# A nanobody against a Caballeronia sensory transduction regulator

The target, a sensory transduction regulator from Caballeronia: MKKTWTEDEITLDCLATHIADSGLECVTETQQIVLHTHSGIGYLVSLERERKFVRFVTYLPAAKEAMRWRKRDFEHRLNSEVFMGSFWIDGEDDLVAEYLMSYRLGLIAGQFMAILHRYASMLEHVMASKNGEGLVAFGQTPQLTGDDDVCIANLRLLG

The starting binder, a nanobody (VHH): QVQLVESGGGLVQAGGSLRLSCAASGSLSYVALMGWYRQAPGKERELVAAITSSGGTEYADSVKGRFTISRDNAKNTVYLQMNSLKPEDTAVYYCNFLTAYIEDNELKKKDYWGKGTPVTVSS

The site consists mainly of β-strands. The target offers a hydrophobic surface made of V34, L44, V57, Y59 and V96, along with the acidic residues E29, D90, E92 and D94, while its loops contribute P61 and F138. Numbering is sequential along each chain and follows no antibody scheme.

In the starting binder, Y30 of CDR1 lies against the target's V34 and L44, and L33 joins CDR2 around the target's F138. CDR3 lies on the strands, making backbone hydrogen bonds and bringing its K109 to the target's D90, E92 and D94.

All structures and binding outcomes here come from a model, and none has been measured. Each round alters the parent sequence, meaning the best design up to that point.

## CDR1 and CDR3 on the strands

Round 1 makes the changes S29L/K109A, and the result is a large predicted loss. In the parent sequence, the binder's S29 hydrogen-bonds to the target's E29, while K109 rests against the target's Y59 and forms salt bridges with D90, E92 and D94. Leucine has no hydroxyl, alanine has neither charge nor reach, and the variant cannot be placed reliably on the target. Leaving the acidic cluster without a countercharge is a plausible cause, although the two changes are not tested separately.

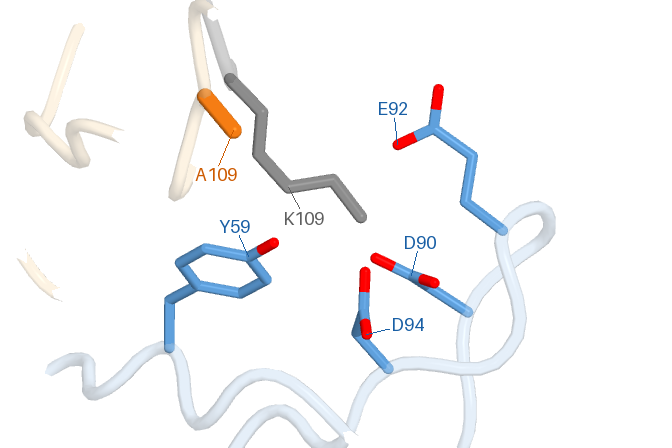
K109A, with the variant laid onto the parent's pose, the old side chain in gray, the new one in orange, and the target's Y59, D90, E92 and D94 in blue. Each close-up shows one of several predicted models, with close polar atoms joined by dashes; a bond that most other predictions lack is treated as absent in the text.

In round 2, Y30A/I102M is predicted to impair binding. The binder's Y30 covers the target's V34, G42 and L44 and hydrogen-bonds to the backbone of G42 and Y59. Alanine keeps only the contact with L44, and the binder shifts. Methionine at position 102 retains the partners that isoleucine had, so the missing tyrosine is the likelier explanation.

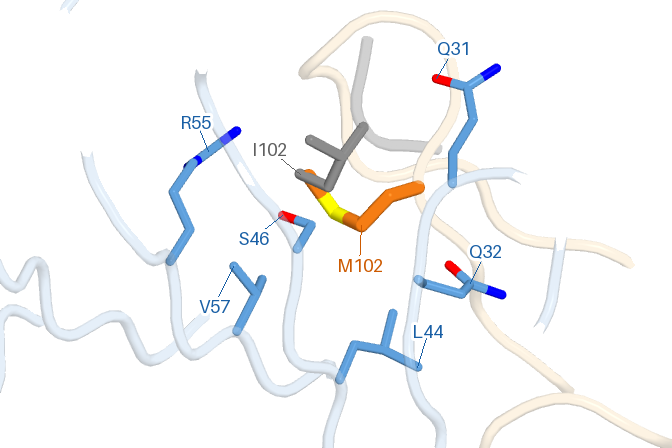
I102M among the target's Q32, L44, S46 and V57.

With S29T/L33F in round 3, predicted affinity falls. The binder's T29 preserves the hydrogen bond to the target's E29 and adds contacts with V27, V34 and H36. F33, however, leaves the target's P61 and F138 for A137 and L157. As the binder moves, its N105 and L107 lose their packing against the target's E48 and V57, respectively. The aromatic ring may be too bulky for the space leucine fills, in which case a local misfit outweighs the new contacts.

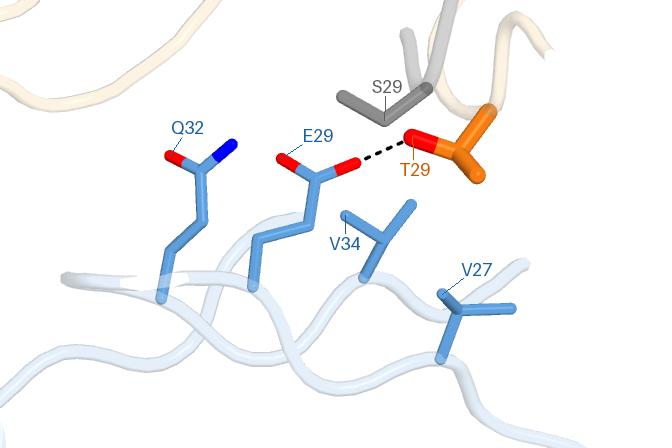
S29T beside the target's V27, E29, Q32 and V34.

## Around the target's F138

Round 4 tests L33D alone, and it ranks worse. Aspartate still lies against the target's P61 and F138, but the pose changes, separating the binder's E58 from F138 and its I102 from the target's V57. Aspartate branches much as leucine does, so the penalty probably comes from placing a charge against nonpolar rings.

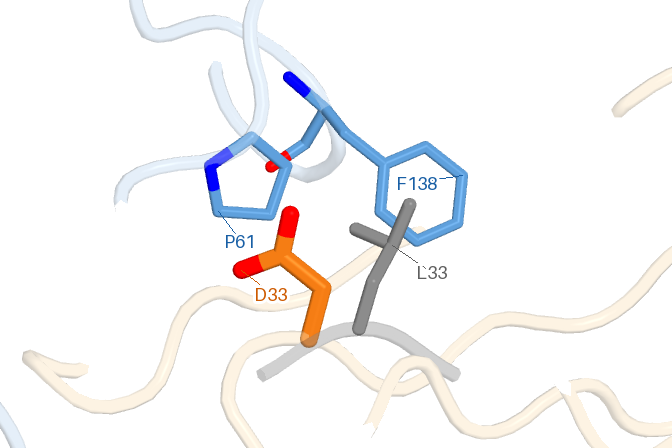
L33D next to the target's P61 and F138.

The pair E58F/Y101Q, in round 5, is predicted to be harmful. The binder's E58 lies against the target's F138, but phenylalanine in its place meets L155 instead. In the shifted pose, the binder's L33 also loses F138, and N105 no longer packs against the target's E48. Position 101 only grazes the target's Q32 and L44 before and after. Disruption around F138 could account for the loss, but Y101Q may share the responsibility.

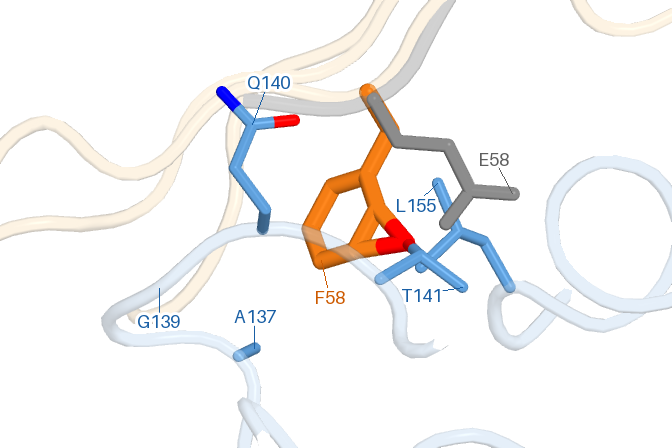
E58F, with the old binder laid onto the new pose, near the target's A137, G139, Q140, T141 and L155.

## CDR3 and the acidic residues

Round 6 introduces Y101P/L107M, and predicted affinity falls sharply. In the parent sequence, Y101 makes little contact, whereas L107 sits on the target's V57 and V96. No dependable pose emerges for the variant. Proline restricts the backbone and might disturb the hydrogen bond from the neighbouring I102 to the target's Q32, while flexible methionine might fit the valines less well.

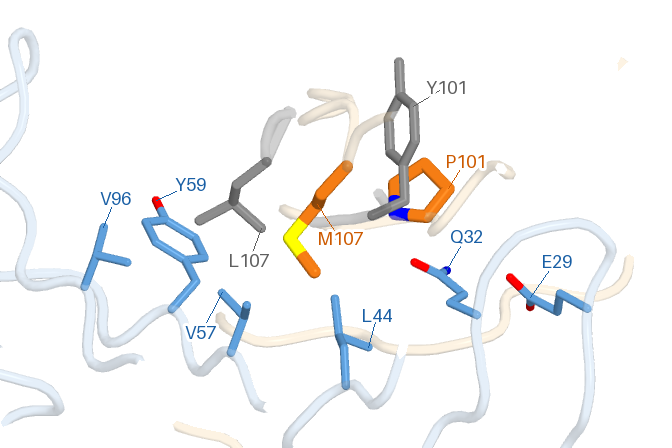
Y101P/L107M, laid onto the parent's pose, with the target's E29, Q32, L44, V57, Y59 and V96.

In round 7, A100I/E106N brings a predicted gain. Isoleucine meets the target's Y59 as alanine did, but offers the ring more hydrocarbon surface. Position 106 remains at the margin, close to the target's R55. Elsewhere, the binder's Y30 gains contact with the target's Y43, and I102 loses V57. Fuller packing on Y59 is a reasonable explanation, as is one less negative charge near an acidic site, and this pair cannot distinguish them. Both changes enter the parent sequence.

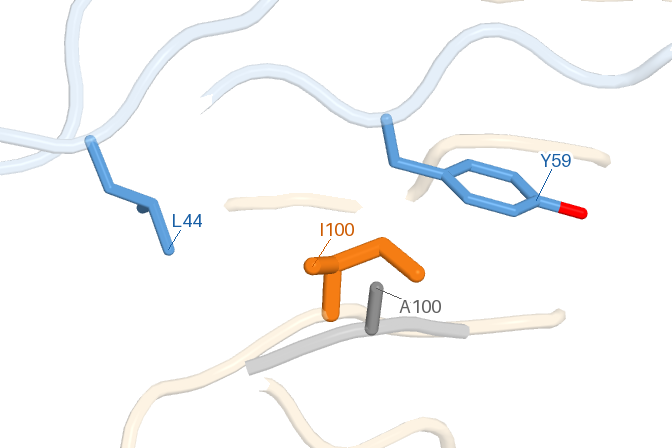
A100I with the target's L44 and Y59.

S29D/K109G, in round 8, ranks far worse than this new parent. The binder's S29 has been touching the target's V27 and V34 and hydrogen-bonding to E29, which aspartate would be expected to repel. Glycine at 109 removes the salt bridges to the target's D90, E92 and D94. As in round 1, the model finds no convincing complex. Both rounds alter the same two positions, so the importance of the lysine remains an inference.

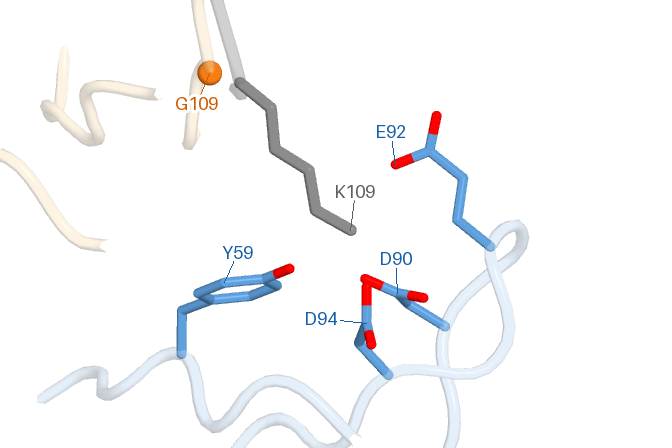
K109G, laid onto the parent's pose, with the target's Y59, D90, E92 and D94.

Round 9 makes the single change Y101D, a large predicted loss. Where tyrosine only brushes the target's Q32 and L44, aspartate brings a negative charge close to E29. The binder shifts and gains backbone hydrogen bonds to the target's E29 and Q32, but its S29 leaves V27 and V34, and its Y30 loses the bond to G42. Repulsion probably contributes, though removing the tyrosine may be costly in itself.

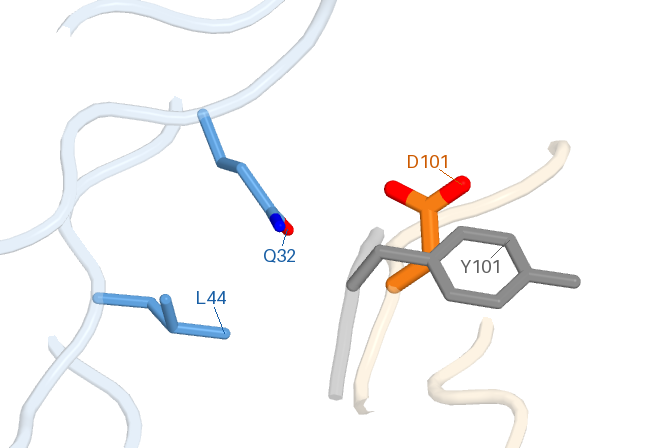
Y101D near the target's Q32 and L44.

In round 10, D104T is predicted to impair binding severely. The binder's D104 hydrogen-bonds to the target's Q31 through its backbone, which threonine could also do, yet the variant has no reliable pose. The contacts do not explain this. Aspartate often suits tight turns better than β-branched residues do, so the shape of CDR3 may be at stake.

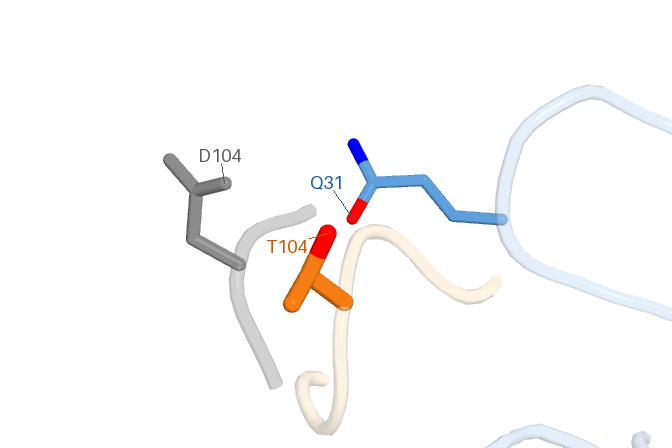
D104T, laid onto the parent's pose, beside the target's Q31.

## CDR2 and the tip of CDR3

Round 11 combines G56T/E58Q, and predicted affinity falls. In the parent sequence, E58 rests against the target's K64 and F138, whereas glutamine only skims F138 and G139. Position 56 makes little contact as either residue. The binder moves, and its S29 loses the target's V27, E29 and V34, while Y30, S53 and I100 gain hydrogen bonds to the target's E29, H36 and Q32, respectively. Looser packing on F138 would agree with round 5, although each round also carries a second change.

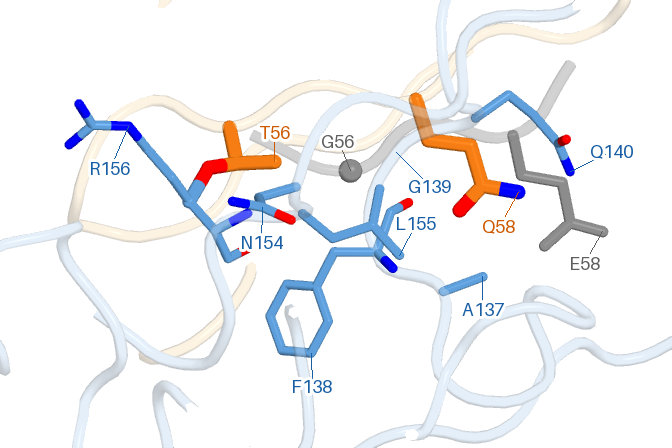
G56T/E58Q with the target's A137 to Q140 and N154 to R156.

E103N, tested alone in round 12, ranks far worse. The binder's E103 has only a glancing contact with the target's Q31, yet with asparagine there the model cannot settle on a complex. Direct contacts offer no explanation, and an effect on loop conformation is only a possibility.

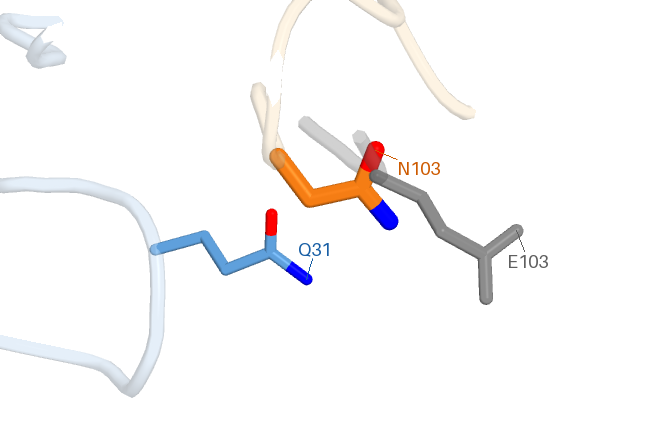
E103N, laid onto the parent's pose, near the target's Q31.

In round 13, S54G is predicted to improve binding. Serine presses against the target's G40 and I41, while glycine only lightly touches H36 and G40. The binder shifts so that its A50 meets the target's F138, S53 hydrogen-bonds to H36, and the Y30 backbone bonds to E29. Its S29 gives up the target's V27, E29 and V34.

Several of these exchanges also occur in round 11, so they cannot explain the gain alone. Glycine's small size and backbone freedom may let CDR2 settle closer while keeping F138 covered. S54G joins the parent sequence.

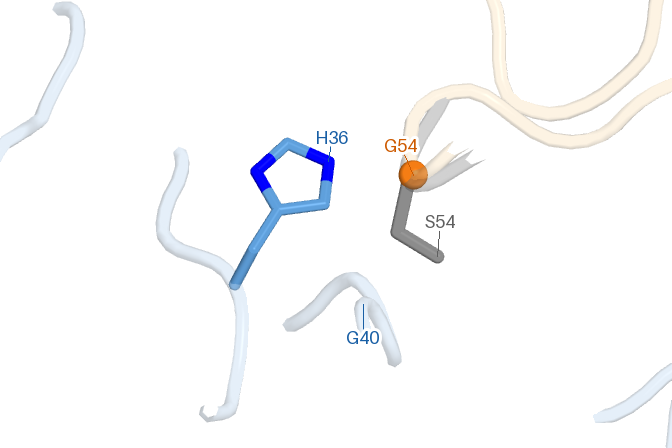
S54G, with the old binder laid onto the new pose, beside the target's H36 and G40.

## The margins of CDR1 and CDR3

Round 14 introduces A32Y/E103S, which is predicted to be harmless but brings no gain. The binder's A32 now scarcely reaches the target's Y59, whereas tyrosine lies against both Y59 and P61. S103 has no lasting contact, and the shifted pose brings the binder's I102 onto the target's L44. The changes may each be neutral or may cancel. Either way, glutamate at 103 is not indispensable in this setting, despite round 12. Neither change is kept.

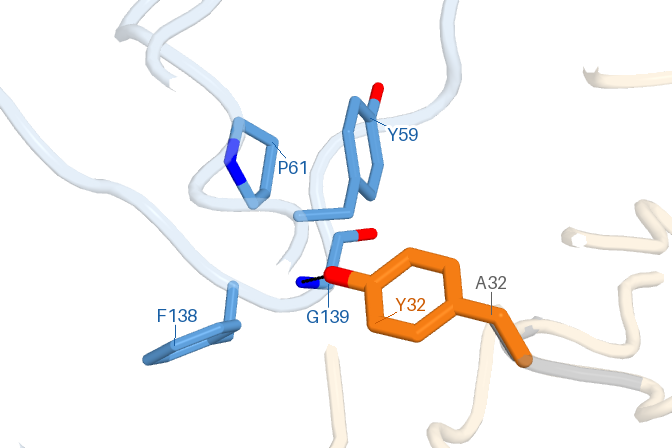
A32Y, with the old binder laid onto the new pose, among the target's Y59, P61, F138 and G139.

With Y101L in round 15, predicted affinity falls steeply. Both side chains merely graze the target's Q32. The pose shifts, bringing the binder's I102 onto the target's L44 and breaking the hydrogen bond from its E58 to the backbone of F138. Leucine is uncharged, so the repulsion seen in round 9 cannot be the general explanation at this position. Every variant that replaces Y101 ranks worse, which suggests that the ring supports the binder's own loop structure.

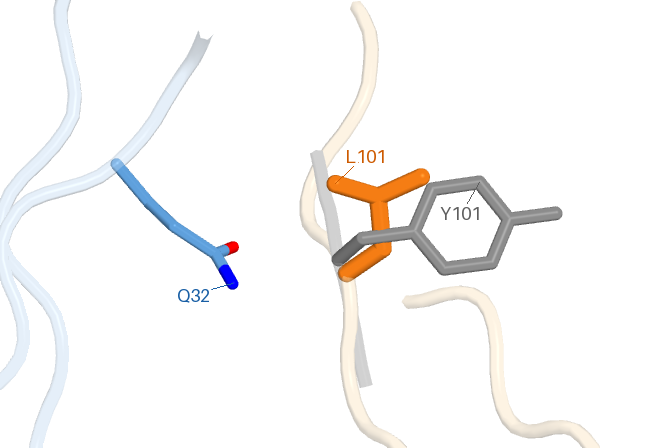
Y101L beside the target's Q32.

In round 16, D104E/N106Y leaves predicted binding about the same. The binder's D104 is only marginally in touch with the target's Q31 in this parent, and glutamate makes no steady contact. Tyrosine at 106, like asparagine, hardly reaches the target's R55, while the binder's A32 regains its packing on Y59. Set beside D104T, this hints that position 104 needs a negative charge or a side chain without a β-branch. The parent sequence is unchanged.

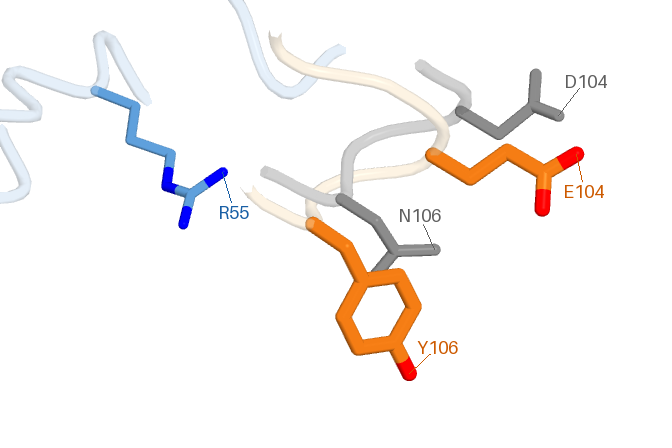
D104E/N106Y with the target's R55.

## The interface as a whole

The best design carries A100I/E106N from round 7 and S54G from round 13. It ranks far better than the starting binder, and its interface is predicted with confidence.

Its sequence is: QVQLVESGGGLVQAGGSLRLSCAASGSLSYVALMGWYRQAPGKERELVAAITSGGGTEYADSVKGRFTISRDNAKNTVYLQMNSLKPEDTAVYYCNFLTIYIEDNNLKKKDYWGKGTPVTVSS

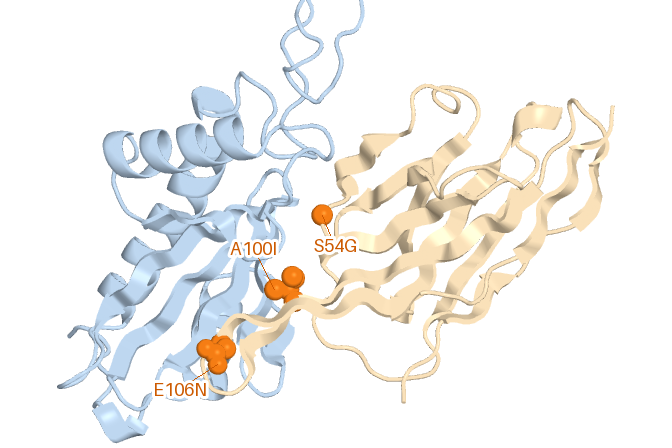
The final complex, with the target in pale blue, the binder in pale orange, and the side chains that differ from the start as orange spheres.

The predictions favor a binder that covers the target's hydrophobic surface with well-fitted side chains. The binder's aromatic Y30 lies on the target's V34 and L44, its aliphatic L98 and I100 on Y59, and its L107 on V57 and V96. The target's F138 is surrounded by the binder's L33, A50, T52 and E58. Leucine is favored over a charge at 33, and probably over a larger ring, while glycine is favored over serine at 54.

Polar contacts appear to hold these groups in register. The backbones of the binder's I100 and I102 bond to the target's Q32, N105 bonds to E48 and R55, and S53 bonds to H36. A long, positive side chain at binder position 109 complements the target's D90, E92 and D94, although its contribution is never isolated.

The predictions also favor keeping the residues that may shape CDR3, especially tyrosine at 101 and an acidic residue at 104, and avoiding asparagine at 103. Position 106 appears more tolerant. Against this target, a side chain that makes almost no contact can still be costly to replace.